# Fitting a minibinder to 5-formyltetrahydrofolate cyclo-ligase

The binder covers a mixed surface on 5-formyltetrahydrofolate cyclo-ligase from Clupeocephala: a loop bearing hydrophobic and polar side chains, the helix that follows it, and a nearby strand. The 72-residue minibinder meets this surface mainly through its first strand and first helix.

Target sequence: MAALRAAKQALRREIKARVAAVSDQEKLRQSRVVSQKLFRHPKYLSSQRVAVFLNMHDEVRTDDILQDIFKRGKVCFIPRYFPRSSRMDMLRLKDTEEDSYREEALTSGGLDLILMPGLGFDKKGNRLGRGKGFYDTYLERCRTHPKGKPHTITLAFKEQLCAEVPVGEHDILIDEVLYEDEE

Starting binder sequence: MEVIFPAGDMELEIDEKGKIYLEADSEEEIKDAKRILEQLVFLGVLSEESNEVIVYKDGKKEKLKLKDFLSR

A model of the two together, with the target as the first chain:
Amino acid sequence: MAALRAAKQALRREIKARVAAVSDQEKLRQSRVVSQKLFRHPKYLSSQRVAVFLNMHDEVRTDDILQDIFKRGKVCFIPRYFPRSSRMDMLRLKDTEEDSYREEALTSGGLDLILMPGLGFDKKGNRLGRGKGFYDTYLERCRTHPKGKPHTITLAFKEQLCAEVPVGEHDILIDEVLYEDEE
Amino acid sequence: MEVIFPAGDMELEIDEKGKIYLEADSEEEIKDAKRILEQLVFLGVLSEESNEVIVYKDGKKEKLKLKDFLSR
Repeated sequence: MAALRAAKQALRREIKARVAAVSDQEKLRQSRVVSQKLFRHPKYLSSQRVAVFLNMHDEVRTDDILQDIFKRGKVCFIPRYFPRSSRMDMLRLKDTEEDSYREEALTSGGLDLILMPGLGFDKKGNRLGRGKGFYDTYLERCRTHPKGKPHTITLAFKEQLCAEVPVGEHDILIDEVLYEDEE
Repeated sequence: MEVIFPAGDMELEIDEKGKIYLEADSEEEIKDAKRILEQLVFLGVLSEESNEVIVYKDGKKEKLKLKDFLSR
């Protein structure tokens, strides 16, 4: 409905402004805090096949996470987005140059864990994305894989936490949000 | 690898030969593209010295080395 879209857009503008006010140094500091929380997280420790995003400038940095995935010998996947659609795939990233392609997670062993970005989140697990539906659509596809839906963790700056994210019937709940909490 | 990173109206594509195509409408989208490409260089997927970027912005096409794109 038009009211839901308007509410989402207003919130996107507000959150973008909050994040833009955060210095690059502070974004880096929070990114490191979030990464350390992830490295101790039981689901991360037990997961072998992990999808992780390549961060935009206003998202939690994933550089340390990518390094840790390879260090621990986990299998790493990154998003491949398709233009003018909600479709994306998760493509294997190797730390060697040989097989530079094309293993897609859902045509192989599936995923244990997806690390997700977003613009805004609430403590109920609602996520406000950039409006293209990539992750919502992808998670629905995961349901048909024998491994089922992976665990979902969103990585966030504390400035991205909202009291309530407006949602419609097609919006997917995430399992957890990792951010630097006050306590 | 063939990858597209849409953010707003930005499109970033890397073809199978490693040539990089960027369509961006704003300096914000350029900043996002730089961040993504920096990560791919860090991971060894791209090389600053050998990969090239074709940037489409404001109706203009500009071709430059990835090193030069990231440094400006």

All structures and outcomes here are computed, so each verdict reflects a modelled interface rather than a laboratory measurement. Each trial mutates the incumbent, the best binder so far, and is compared with it. Mutations carry forward only when they produce a new incumbent.

## 1. What does Q39->V do in the first helix?

Predicted binding is weaker. Binder Q39 hydrogen-bonds to target N55 and T62 while resting against L54 and D63. Valine is shorter, has no amide, and only grazes target L54, D63 and L66. The missing polar links probably explain the decline, though binder I4, F5 and I36 also lose contacts.

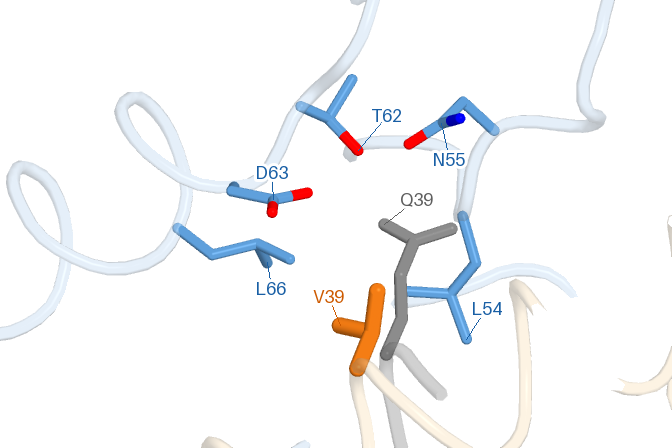
Q39->V, with the old side chain in gray, the new one in orange, and target L54, N55, T62, D63 and L66 in blue. Dashes in these pictures mark polar contacts in a single prediction; only those that persist from model to model count as bonds in the text.

## 2. How does A7->D + E28->Q + D32->Q fare?

The combination weakens predicted binding. On the binder's first strand, position 7 trades packing against target M56 for a salt bridge to R130. In its helix, Q28 lets go of target H57, while Q32 keeps the hydrogen bond to that residue's backbone but loses the bond to its side chain. A looser hold on the histidine may matter, but no mutation can be blamed individually.

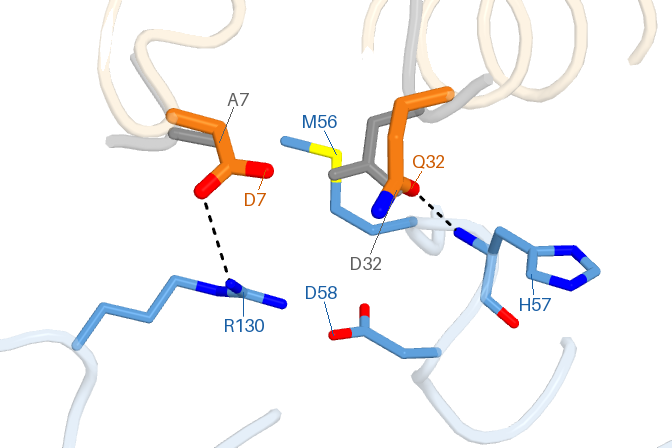
D32->Q and A7->D with target M56, H57, D58 and R130.

## 3. What follows from E2->N + G8->Q + R35->F?

Binding is predicted to be weaker. Binder N2 loses the salt bridge and backbone hydrogen bond to target R80, and loop position 8 stays marginal. In the helix, F35 leans on target H57, giving up arginine's hydrogen bond to N55 and salt bridge to D63. Lost charge pairing is a plausible shared cause.

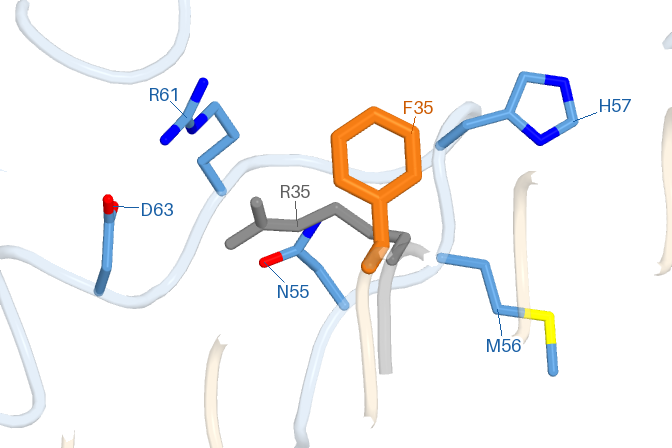
R35->F with target N55, M56, H57, R61 and D63.

## 4. What does V3->L do in the first strand?

Predicted binding is stronger, and this design becomes the incumbent. Binder V3 only brushes target P79 and R80, whereas leucine settles against R80. Its extra reach may let it use the hydrocarbon portion of the arginine side chain.

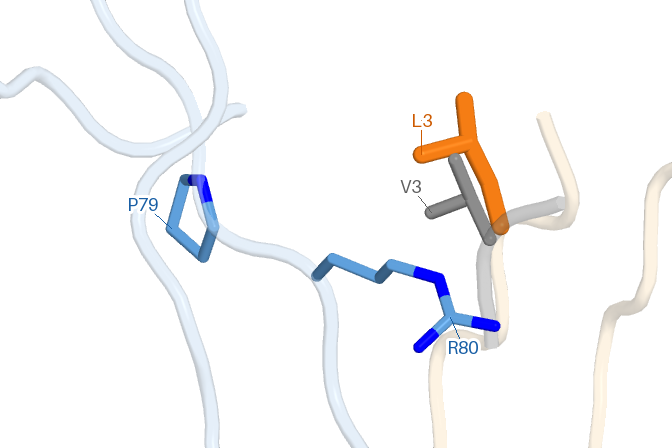
V3->L beside target P79 and R80.

## 5. How does the helix respond to E28->M?

Predicted binding is about the same, so the incumbent keeps E28. Glutamate and methionine each lie against target H57, suggesting that this contact does not need a negative charge. Binder L3 also picks up target I78, without evident benefit.

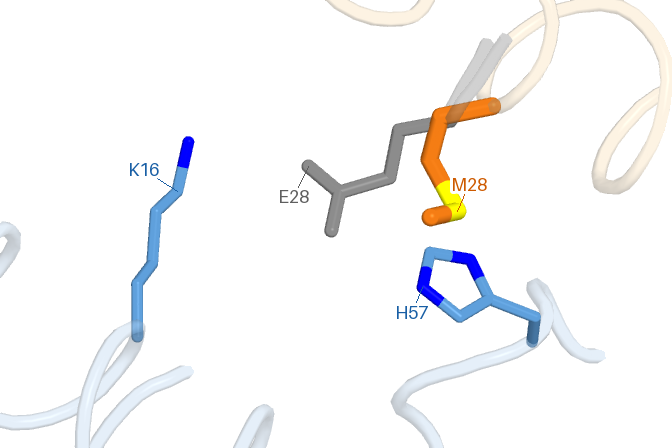
E28->M with target K16 and H57.

## 6. What comes of V45->F in a binder loop?

There is little change in predicted binding, and V45 stays. Valine scarcely reaches target L93, while the larger ring packs against L93 and K94. However, binder L43 loses target L93 and binder M1 loses target L91, so the gains and losses may cancel.

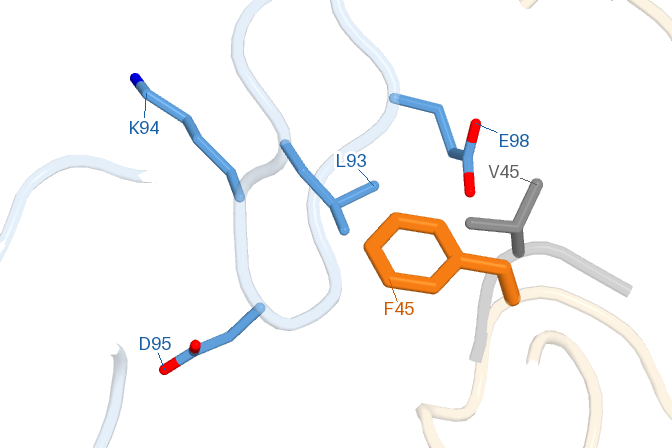
V45->F near target L93, K94, D95 and E98.

## 7. What happens with R35->M + I36->H + L43->A?

Predicted binding is much weaker. In the incumbent's helix, R35 bonds to target N55 and D63, I36 covers target L54 and M56, and L43 meets target L66 and L93. The mutant cannot be placed reliably, so its contacts are unknown. Removing a charge, adding polarity and trimming a hydrophobic side chain together probably strips too much from this face.

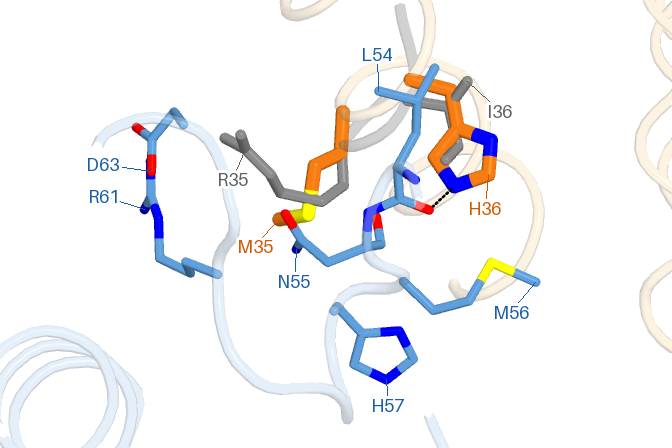
R35->M and I36->H with target L54, N55, M56 and D63.

## 8. What is the effect of D32->L?

This single helix mutation makes predicted binding far weaker. Binder D32 rests against target M56 and H57 and hydrogen-bonds to the backbone and side chain of H57. No dependable placement emerges for the mutant. Leucine's side chain cannot form those bonds, which suggests they outweigh any repulsion between the aspartate and nearby target D58.

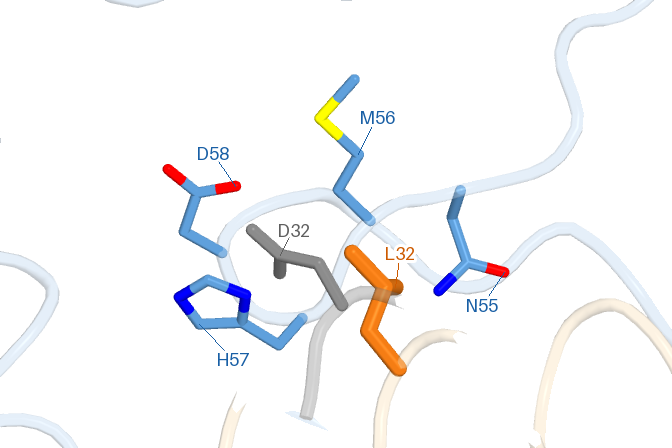
D32->L with target N55, M56, H57 and D58.

## 9. How does Q39->M compare with the incumbent?

Its predicted binding is weaker. Methionine is long enough to pack against target L54, N55 and T62, but glutamine's hydrogen bonds to N55 and T62 disappear. Together with the valine result, this suggests that the site needs a polar tip as well as reach.

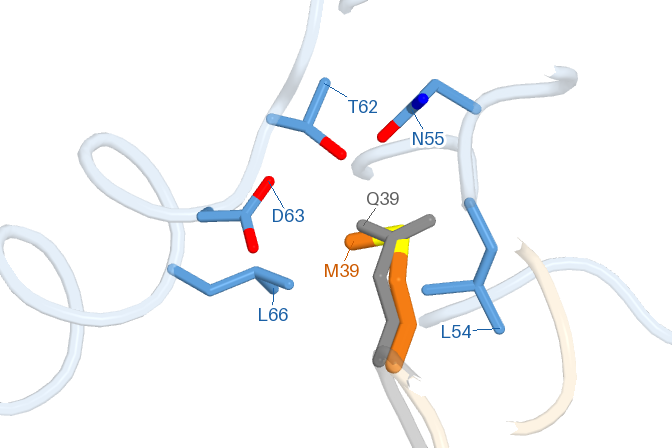
Q39->M among target L54, N55, T62, D63 and L66.

## 10. What does I36->Y do in the helix?

The result is weaker predicted binding. Tyrosine contacts target L54 and M56 just as isoleucine does, but binder F5 loses target L54 and binder A7 loses target M56. The bulky ring may crowd the binder's strand away from the patch it shares with the helix.

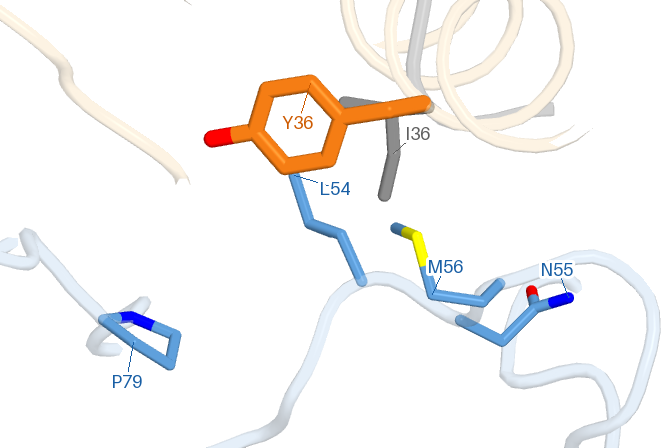
I36->Y with target L54, N55, M56 and P79.

## 11. Where does F5->H + D32->E + L43->V lead?

Predicted binding becomes much weaker, and the binder shifts on the target. Its strand residue 5 leaves target L54 and Y81 for M56. Binder E32 keeps the hydrogen bond to the backbone of target H57 but not to its side chain, and binder V43 meets target L66 and F70 instead of L66 and L93. With the whole binder moving, the cost cannot be assigned to one mutation.

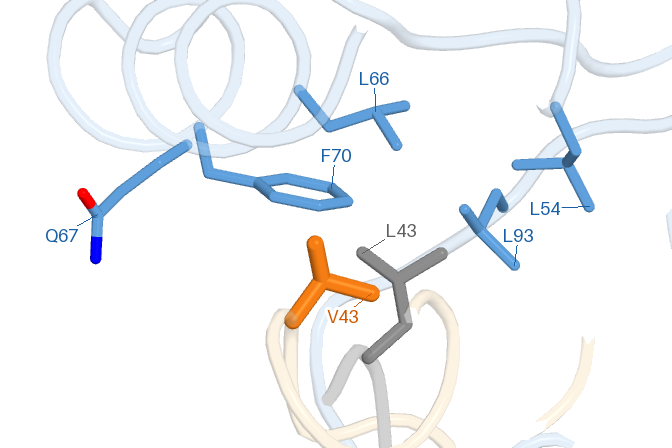
L43->V with target L54, L66, Q67, F70 and L93.

## 12. How does the strand respond to I4->V?

Predicted binding holds roughly level, and the incumbent keeps I4. Isoleucine packs against target P83, while the smaller valine only skims Y81 and P83. That side-chain packing therefore seems to contribute little.

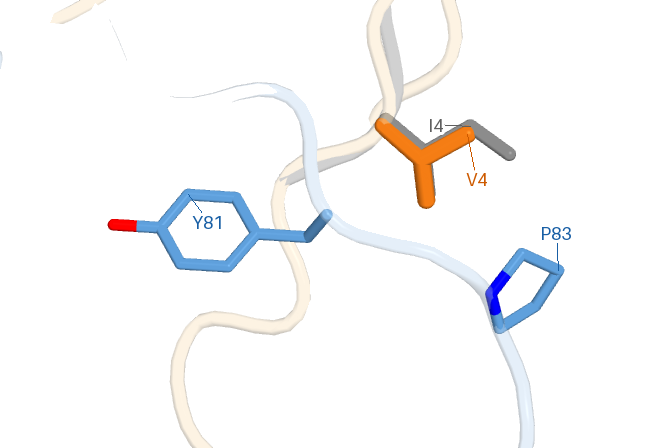
I4->V beside target Y81 and P83.

## 13. What comes of E2->Q near the binder's N-terminus?

Predicted binding is essentially unchanged, so E2 remains. Glutamine loses the salt bridge with target R80 but preserves the backbone hydrogen bond. The charge appears dispensable here, making this salt bridge alone an unlikely explanation for trial 3.

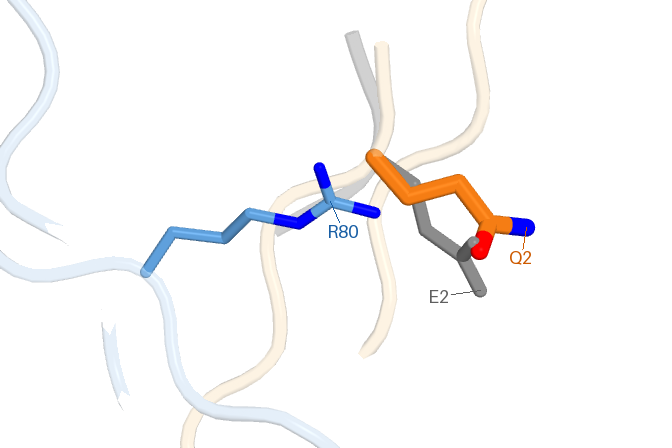
E2->Q beside target R80.

## 14. What does Q39->V do now that the binder carries L3?

Predicted binding is far weaker. Valine again forfeits the hydrogen bonds to target N55 and T62 and makes only glancing contacts, while binder L3 moves from target R80 to I78. The repeat supports a role for glutamine's amide, though the contacts do not clearly explain why the drop exceeds that of trial 1.

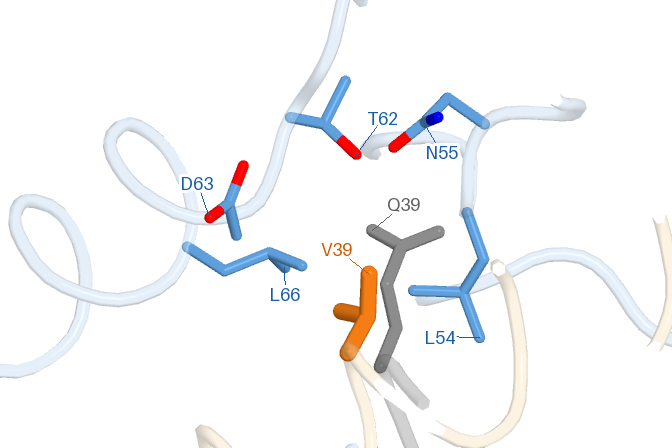
Q39->V with target L54, N55, T62, D63 and L66.

## 15. How does D32->N + I36->P + L43->E fare?

Much weaker binding is predicted. Binder N32 retains target M56 but loses H57, and binder E43 trades target L66 and L93 for F70, placing a charge against a hydrophobic ring. Binder P36 still meets target L54 and M56 and adds N55, but proline tends to distort helices, and neighbouring R35 loses its hydrogen bond to target N55. Any of these changes could contribute.

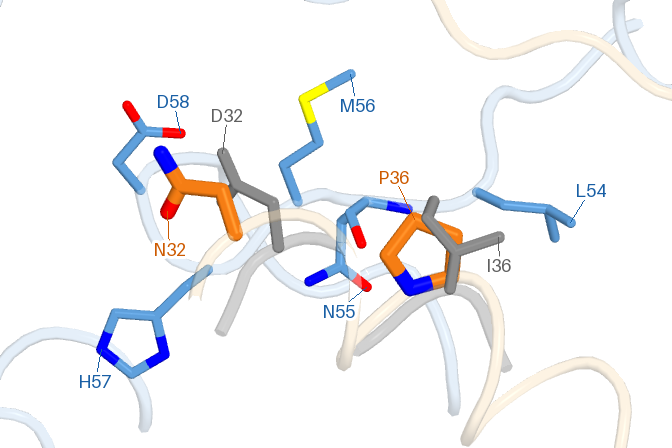
D32->N and I36->P with target L54, N55, M56, H57 and D58.

## 16. What is the effect of K31->R in the helix?

Predicted binding stays much as it was, and K31 is kept. Either side chain forms a salt bridge with target D24 and lies against H57, so the two bases appear interchangeable. Binder L3 loses target R80 and binder P6 loses target F134, at no clear cost.

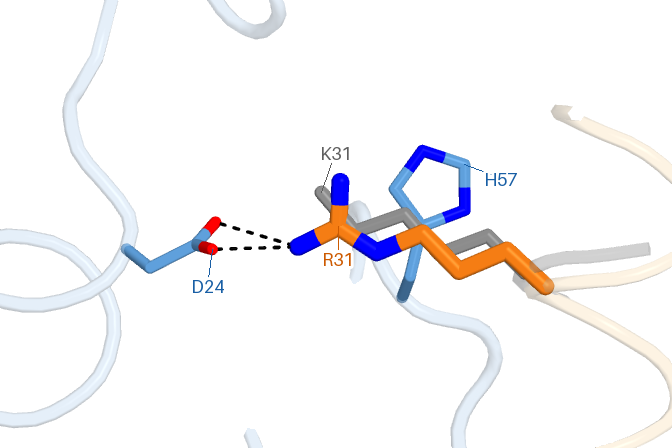
K31->R with target D24 and H57.

## 17. What happens with P6->L in the first strand?

Stronger predicted binding makes this the incumbent, now carrying L3 and L6. Proline and leucine each pack against target Y81 and F134, so the contact partners do not explain the gain. Leucine may fit these aromatic rings more closely, or its less constrained backbone may suit the strand.

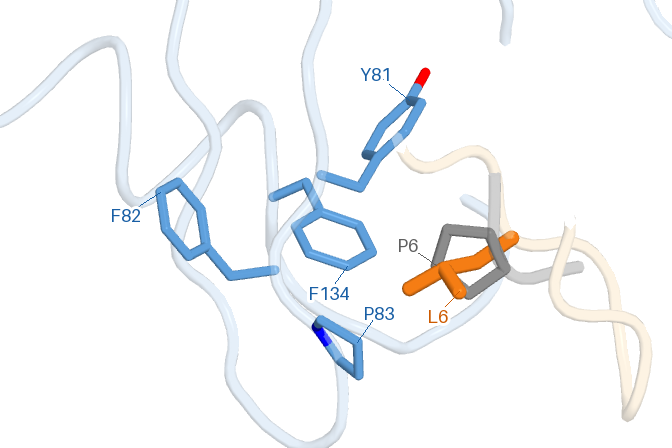
P6->L with target Y81, F82, P83 and F134.

## 18. What follows from E11->Y + F42->M + I54->V?

Predicted binding is stronger, and all three mutations enter the incumbent. In the helix, F42 packs only against target Q67, whereas flexible M42 also reaches D63 and L66. On the second strand, Y11 meets target P83 as glutamate does. Binder position 54, in the fourth strand, has no lasting target contact before or after. Methionine's broader packing may help, but no trial separates it from the other mutations.

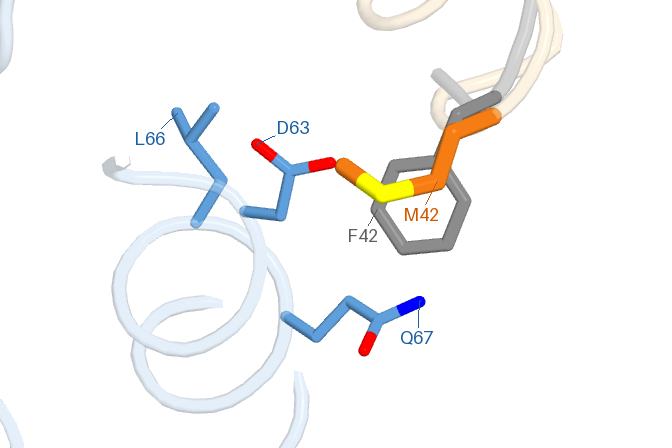
F42->M with target D63, L66 and Q67.

## The resulting design

The best design combines V3->L + P6->L + E11->Y + F42->M + I54->V. Its predicted binding is far stronger than that of the starting binder, and its interface is modelled with confidence.

Final binder sequence: MELIFLAGDMYLEIDEKGKIYLEADSEEEIKDAKRILEQLVMLGVLSEESNEVVVYKDGKKEKLKLKDFLSR

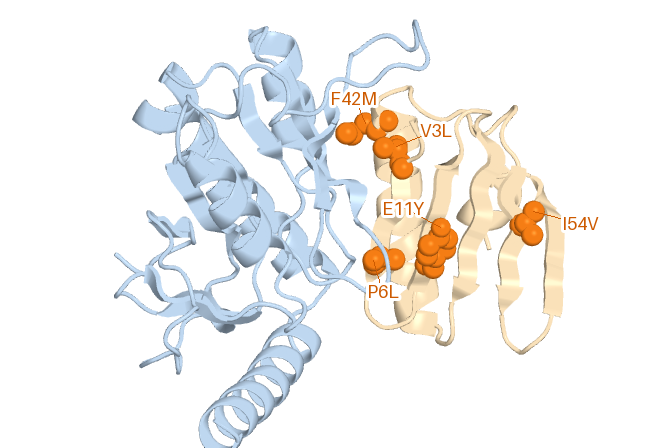
The whole final complex, with the target in pale blue, the binder in pale orange, and side chains that differ from the start as orange spheres.

## What this target wants from a binder

The predictions favor a helix that offers precise hydrogen bonds to the target loop running from L54 to T62. Binder position 32 is best served by aspartate, facing target H57, and position 39 by glutamine, facing target N55 and T62. Binder R35 pairs with target D63, although it is replaced only in combined mutations.

Around these polar anchors, the predictions favor well-fitted hydrophobic side chains. Binder F5, I36 and L40 gather on target L54, while binder M42 and L43 cover the target helix around L66. On the binder's strand, leucine improves predicted binding both at position 3, near target I78 and R80, and at position 6, against target Y81. Binder positions 2, 4, 28, 31 and 45 each tolerate the single substitution tried, without gain.

The predictions argue against hydrophobic replacements at binder positions 32 and 39, and against a bulky ring at 36. More tentatively, because the evidence comes from combinations, they also discourage histidine or proline at 36 and small or charged side chains at 43.